Substitutions in a helical minibinder for a 2'-5' RNA ligase

The starting design was a 67-residue minibinder that laid two helices against the 2'-5' RNA ligase of Clostridium bornimense. All structures and outcomes here came from computer prediction, and none from measurement.

Target sequence: MKYNLVALFDNDSNRFIDFNYKHDSKRNKIIHHIPFHIVLETIDDPDIIKLNDLILKILKPYKRFKIHFNTLSTLSSNNKNQYLSVEEKGYINGLVRNLNEDLKLSGFKVRDLDNNENLFVSLSQNSPKNLNSKSNLSQTSIDSFAKIEKIELWKIIGNKKHSVVHTYNLREF

Starting binder: NELAERLRAIIRELKAELKRLLAEIREKRAQAGGDPEMEREIDELEEKFFSIFRIYDRVHDALEAVQ

In silico complex, binder last:
């Protein structure tokens, strides 16, 4: 049973991402069924009660914060598989590291950060499993930003389906 | 159509201000080097950007409703 811990954006940020990366000439009415998100960590077969208690402790010092996107990546084959790479500085870098280290020390099965997986937001419903294939990506430098409003623990149910197990609202101050 | 043209003019003005703000943010981020005062100035510009963007987004919705 696989779970994702994800960061979610406030409404203004979601609208700004939509505005920047929706093509005006193709004003499609396809509603994004999964909100824009950053996967911070993946946990396999956790004790949910123990996991929730630890996540609450780890998140306690974190308030709402901004991130920057520095790269737009496009798969060359269809232009519909686009990703925003997150600039890994400041609070989000510390948060990801603290989550990984503290969960690992407590015996949870988490991903290995040594694999150099970049933080990103998928702009399509068809997220790739990783971004390490360089042969199919076109990259453009960008400079946009967004505000993280909350963290959620998602139970992965199937292809493009999840249930929200817990929501951790970050304080505005 | 006259209303639509007025809304398009407002959108152009707002888009120009949003572009100016993005350019200022980019410039200050390149100079910041971790300076706490410049980081606060950048944060204020980003909040101003979102406040103007909310207006821009609403005017866009109004234009779509009139067309």
């Amino acid at each position: 049973m696989k779970y994702n811990l994800v960061a979610l954006f406030d409404n203004d940020s979601n609208r700004f991402i939509d505005f920047n990366y929706k093509h005006d000439s193709k004003r499609n009415k396809i509603i994004h069924h999964i909100p824009f998100h950053i996967v911070l960590e993946t946990i396999d077969d956790p004790d949910i009660i123990k996991l929730n208690d630890l996540i609450l402790k780890i998140l306690k010092p974190y308030k709402r914060f901004k991130i920057h996107f520095n790269t737009l990546s496009t798969l060359s084959s269809n232009n519909k598989n686009q990703y925003l790479s997150v600039e890994e500085k400041g609070y989000i870098n510390g948060l990801v590291r603290n989550l990984n280290e503290d969960l690992k020390l407590s015996g949870f099965k988490v991903r290995d950060l040594d694999n150099n997986e970049n933080l990103f937001v998928s702009l399509s419903q068809n997220s790739p499993k990783n971004l390490n294939s360089k042969s199919n990506l076109s990259q453009t430098s960008i400079d946009s930003f967004a505000k993280i409003e909350k963290i959620e623990l998602w139970k992965i149910i199937g292809n493009k389906k999840h249930s929200v197990v817990h929501t951790y609202n970050l304080r505005e101050f | 159509n006259e209303l639509a043209e007025r809304l398009r003019a407002i959108i152009r003005e707002l888009k120009a201000e949003l572009k100016r703000l993005l350019a200022e943010i980019r410039e200050k981020r390149a100079q910041a080097g971790g300076d706490p005062e410049m980081e606060r100035e950048i944060d204020e510009l980003e909040e101003k950007f979102f406040s103007i963007f909310r207006i821009y987004d609403r005017v866009h919705d109004a234009l779509e409703a009139v067309q």

The binder's first helix rested L22 and I25 on target F145, with R26 and R29 reaching polar residues nearby. Its second helix set F49, F50, F53 and Y56 along a patch formed by target F145, F16 and F19, with charged pairs on either side. Each round altered the best binder so far, the baseline, and was compared with it.

Round 1 changed E to I at position 46, on the second helix. The glutamate had lain against target K66 and F145, forming a salt bridge with K66 and a hydrogen bond with target H68. The variant ranked better and became the baseline. Isoleucine kept the packing but lost both polar links, and binder D43 lost a backbone hydrogen bond to K66. A nonpolar side chain probably suited the F145 ring and the lysine's hydrocarbon stem enough to outweigh those losses.

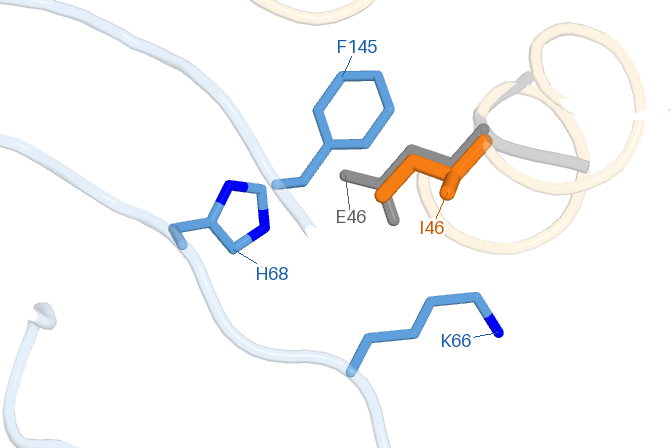
E to I at position 46 beside target K66, H68 and F145, with the old side chain gray, the new one orange and target residues blue. These views use one predicted model apiece and draw its polar contacts as dashes; the text goes by what most predictions agree on, which may be fewer bonds.

Round 2 combined Y to F at position 56 with V to T at position 59. The tyrosine had rested on target F19, while the valine had no lasting contact. This pair also ranked better, and both were kept. F56 stayed on F19, T59 remained off the target, and binder D57 added packing against target R15. Dropping the hydroxyl may have suited the nonpolar ring contact, but the two substitutions were not tested separately.

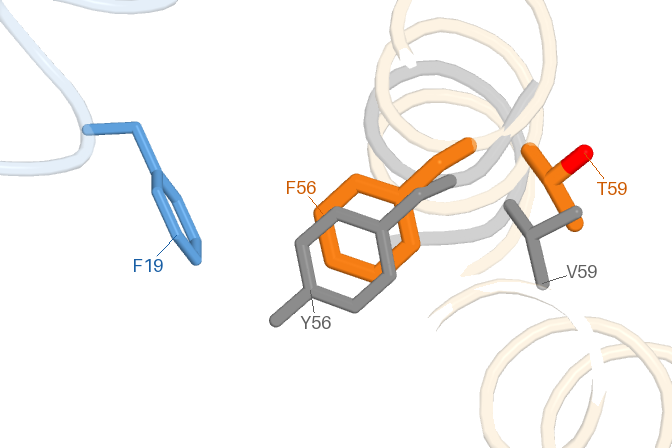
Y to F at position 56 and V to T at position 59, with target F19.

Round 3 made three substitutions: R to Q at position 26, E to D at position 47 and D to S at position 57. In the baseline, R26 touched target D143, E47 formed salt bridges with target K66 and K147, and D57 paired with target R15. The result ranked far worse. The binder shifted, none of the new residues held a contact, and F56 left target F19. Lost charge pairing was a plausible cause, though this round alone could not say where.

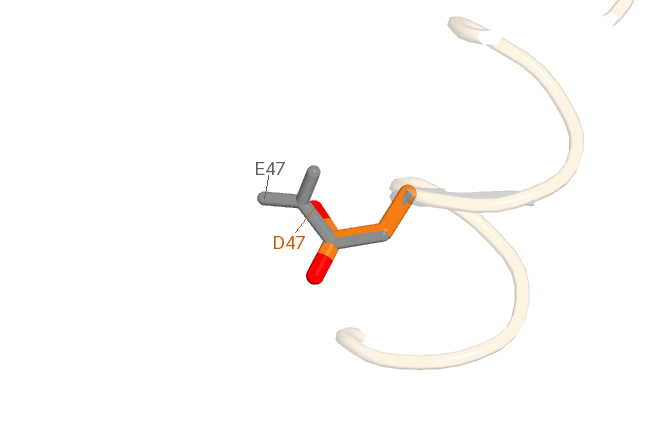
E to D at position 47, with the old binder laid onto the new pose and no target residue near enough to draw.

Round 4 tried D to K at position 57 alone, reversing the charge that paired with target R15. It ranked far worse, and the prediction found no reliable placement for the binder. Lysine could not replace the salt bridge and would probably have repelled the arginine.

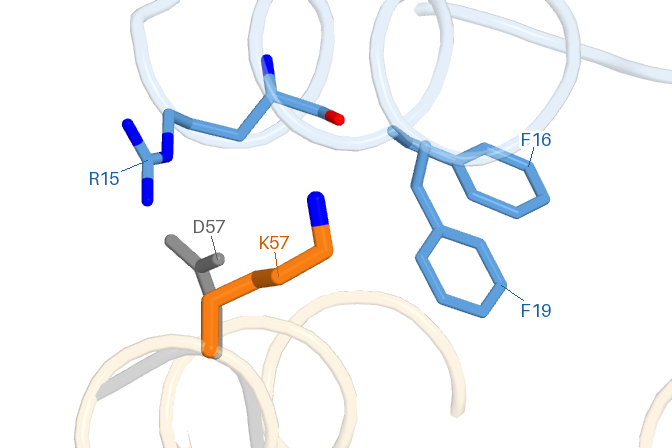
D to K at position 57, laid onto the earlier pose near target R15, F16 and F19.

Round 5 brought together R to K at position 29, R to Q at position 54 and F to Y at position 56. R29 had hydrogen-bonded to target H68 and formed salt bridges with target E87 and D143. R54 had paired with target D12, and F56 had touched target F19. The combination ranked far worse, with no dependable binding mode. Tyrosine had been accommodated in the starting design, so suspicion fell on the arginine replacements: lysine offers fewer hydrogen-bonding directions, and glutamine has no charge.

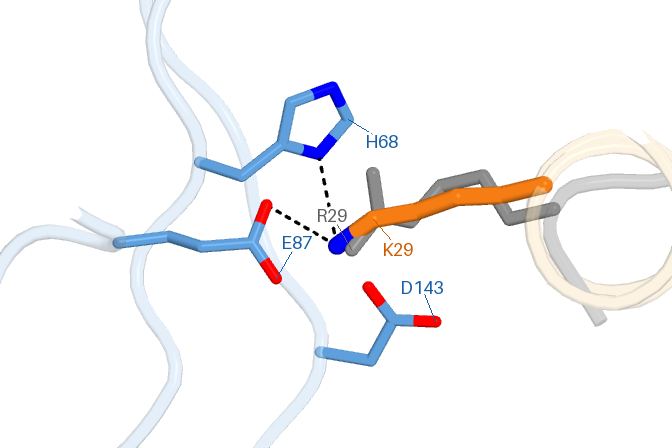
R to K at position 29, with target H68, E87 and D143.

Round 6 changed F to G at position 49, F to L at position 50 and F to V at position 53. F49 had covered target F16 and F145; F50 had touched those and target D12, S13 and K147; F53 had met target R15, F16 and F19. This variant ranked far worse and could not be placed with confidence. The smaller residues probably hollowed out the interface, and glycine may also have loosened the helix.

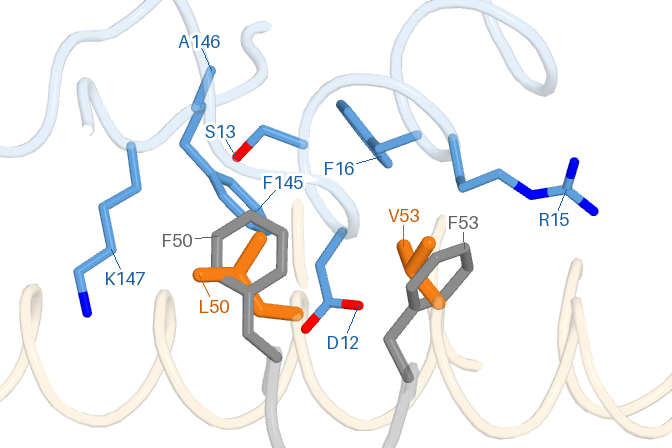
F to L at position 50 and F to V at position 53, with target D12, S13, R15, F16, F145, A146 and K147.

Round 7 tested D to S at position 57 by itself, at the contact with target R15. The design ranked far worse, leaving its position on the target uncertain. This substitution was therefore enough to account for the decline in round 3. Since both a neutral and a positive replacement had fared badly, the negative charge facing R15 appeared to matter.

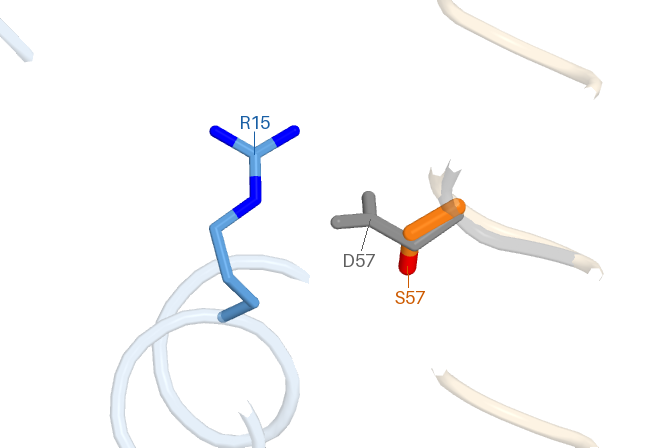
D to S at position 57, laid onto the earlier pose beside target R15.

Round 8 substituted P to G at position 36, at the start of the second helix, where the proline made no regular contact with the target. It ranked far worse, with no convincing arrangement of the complex. Contacts did not explain this. Possibly the rigid proline helped set the turn between the helices, and glycine allowed too much freedom.

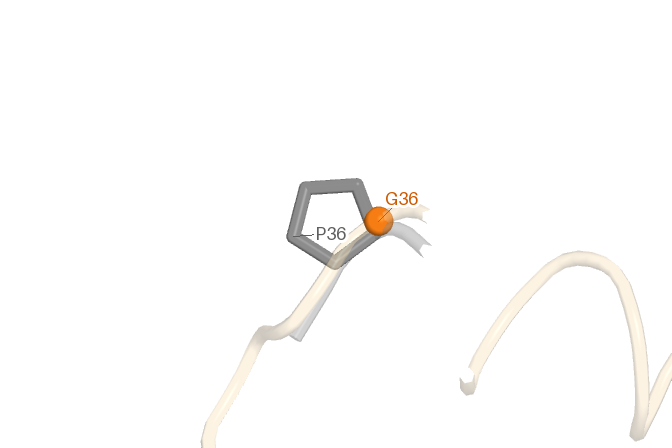
P to G at position 36, laid onto the earlier pose, with no target residue close enough to show.

Round 9 revisited R to Q at position 26 and E to D at position 47, whose original side chains met target D143 and the target K66 and K147 pair, respectively. The variant ranked about the same, so the baseline stood. Q26 hydrogen-bonded to the backbone of target S141, D47 kept the lysine salt bridges, and binder F50 picked up target A146. With D57 intact, the shorter acid apparently still reached its partners.

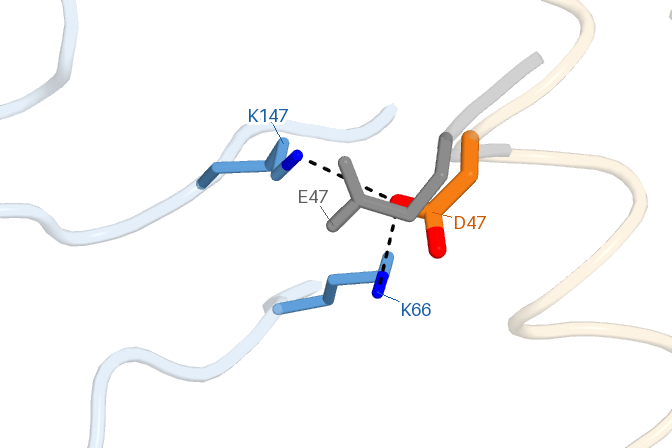
E to D at position 47, with target K66 and K147.

Round 10 combined R to K at position 26, F to M at position 50 and D to W at position 61. R26 had touched target D143, F50 had sat among target F16, F145 and their neighbors, and D61 had formed a salt bridge with target R15. The set ranked worse. Binder K26 still touched D143, but M50 lost target S13 and K147, W61 found no steady partner, and binder D57 no longer packed on R15. Thinner packing, the missing acid or both could have been responsible.

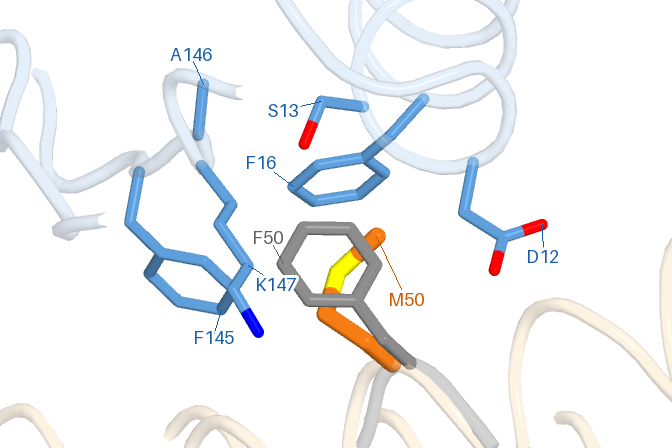
F to M at position 50, with target D12, S13, F16, F145, A146 and K147.

Round 11 made only F to V at position 50, where the ring spanned target D12, S13, F16, F145 and K147. This ranked far worse, and no trustworthy complex emerged. Valine was probably too short to fill the space, and it favors helices less. The longer methionine had at least retained the contacts with both target rings.

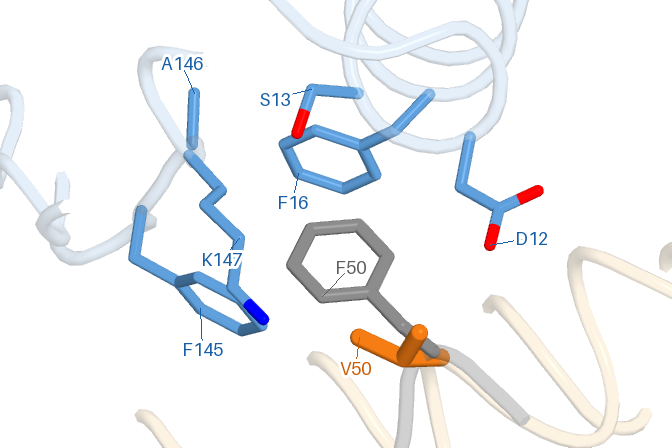
F to V at position 50, with target D12, S13, F16, F145, A146 and K147.

Round 12 changed R to M at position 29, where the arginine linked target H68, E87 and D143. The binder ranked far worse and had no well-defined placement. Methionine offered length without charge or hydrogen-bond donors, suggesting that this site depended on the arginine's polar tip.

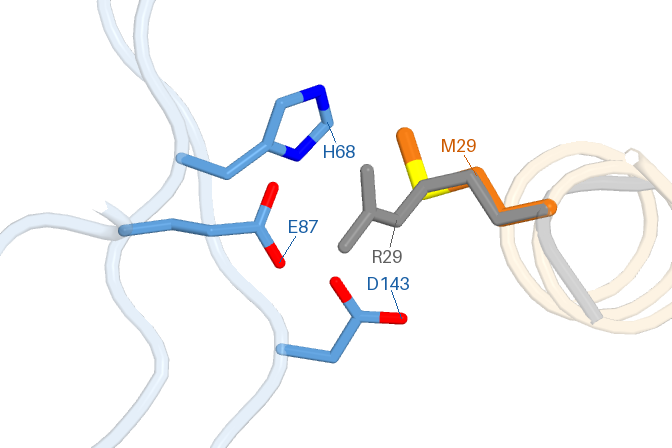
R to M at position 29, laid onto the earlier pose near target H68, E87 and D143.

Round 13 introduced R to Q at position 26, F to N at position 49 and F to L at position 56. The old residues had touched target D143, target F16 and F145, and target F19, respectively. The outcome ranked far worse, without a reliable docking position. Q26 had been tolerated in round 9, which pointed toward the lost rings. A polar asparagine against two phenylalanines seemed especially unsuitable, though it was not tested alone.

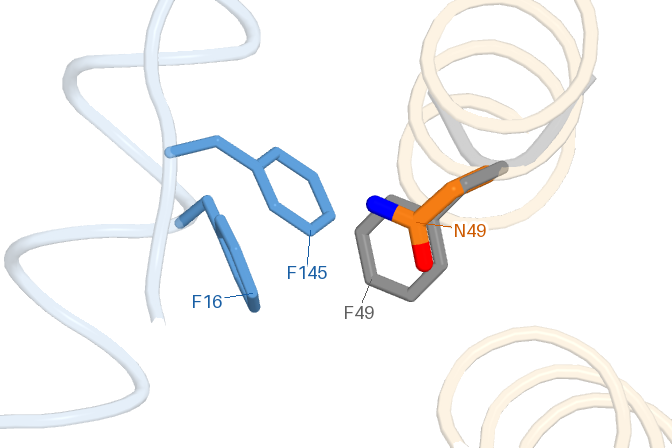
F to N at position 49, laid onto the earlier pose with target F16 and F145.

Round 14 took R to Q at position 26 and E to D at position 47, and added H to R at position 60. R26 had touched target D143 and E47 the target lysines K66 and K147, while H60 had no persistent contact. This version ranked better, and all three went into the baseline. Q26 touched D143, D47 kept its salt bridges, binder F50 gained target A146, and R60 now lay on target F19. As the first two substitutions had made little difference in round 9, the gain most likely came from the arginine, whose length and flat tip suit an aromatic surface.

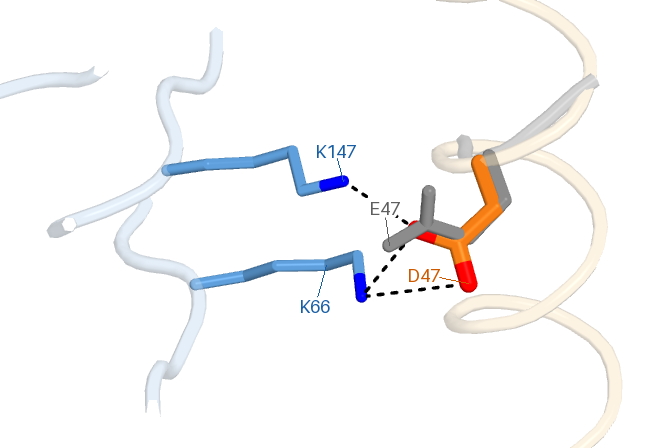
E to D at position 47, shown against target K66 and K147.

Round 15 paired D to N at position 43 with F to W at position 53. D43 had leaned on target K66, and F53 had fitted against target R15, F16 and F19. The pair ranked far worse, and the binder's placement became uncertain. Tryptophan may have been too bulky, although removing an acid beside K66 could also have contributed.

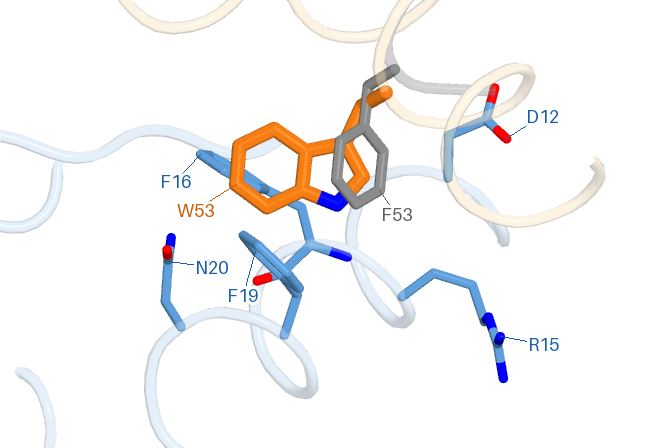
F to W at position 53, laid onto the earlier pose with target D12, R15, F16, F19 and N20.

Round 16 tried Q to H at position 26 and D to E at position 47. The glutamine had touched target D143, and the aspartate had bridged target K66 and K147. The design ranked about the same, and neither was kept. H26 hydrogen-bonded to D143, E47 retained the salt bridges and packed on K66, and binder F50 lost target A146. Either acid seemed adequate between the lysines.

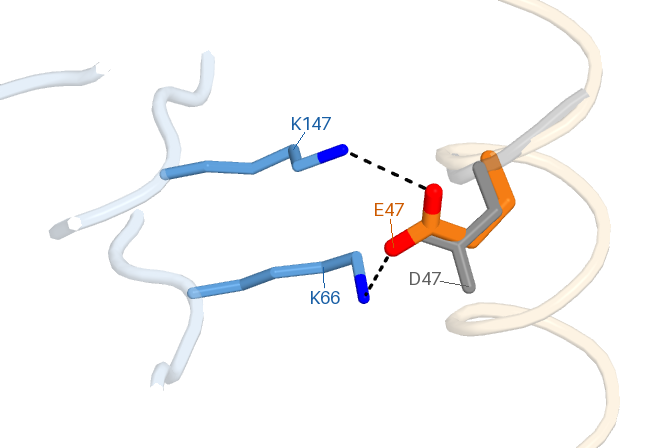
D to E at position 47, with target K66 and K147.

Round 17 changed R to L at position 29 and F to K at position 53. R29 had engaged target H68, E87 and D143, and F53 had rested on target R15, F16 and F19. It ranked far worse, yielding no confident model of the complex. Both were plausible mismatches: leucine put a nonpolar group among acids, and lysine brought positive charge to a largely hydrophobic site beside R15.

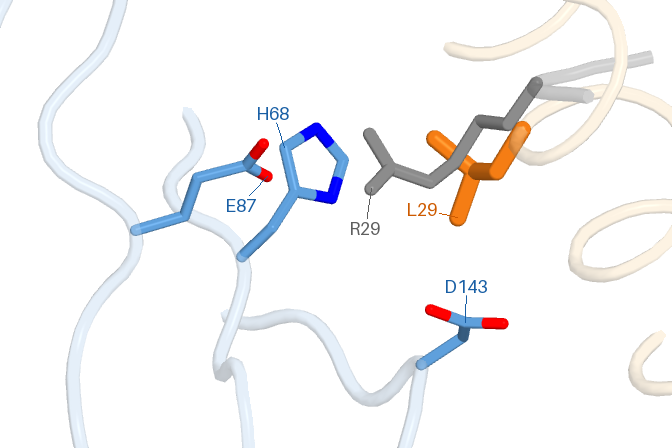
R to L at position 29, with target H68, E87 and D143.

The best design overall came from round 14 and ranked far better than the start, with a confidently predicted interface. It carried Q26, I46, D47, F56, T59 and R60, and its unchanged E64 also formed a salt bridge with target K26.

Final binder: NELAERLRAIIRELKAELKRLLAEIQEKRAQAGGDPEMEREIDELIDKFFSIFRIFDRTRDALEAVQ

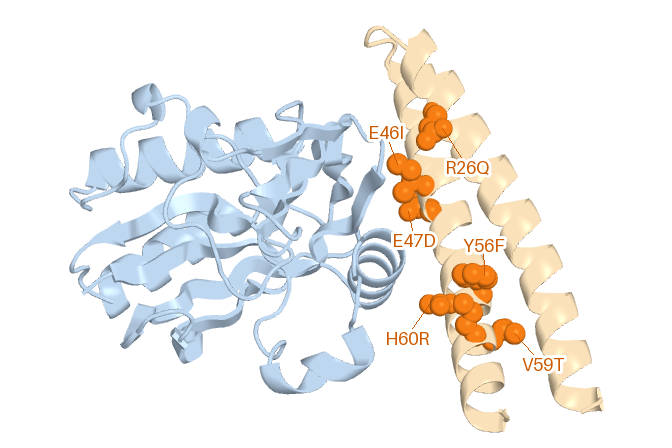
The whole final complex, with the target pale blue, the binder pale orange and side chains that differ from the start as orange spheres.

For this target, the predictions favored a hydrophobic strip across its F145, F16 and F19. On the binder, that meant phenylalanines at 49, 50 and 53, flanked by isoleucine at 46 and by phenylalanine at 56 and arginine at 60. The evidence for a large side chain was clearest at 50, since 49 and 53 were changed only in combinations. Around the strip, they favored arginine at 29 facing target H68, E87 and D143, and aspartate at 57 facing target R15. Position 47 accepted either acid, and position 26 accepted several polar residues. The predictions argued against shrinking the central rings, removing the charges at 29 or 57, or replacing P36 with glycine, even though that proline sat away from the target.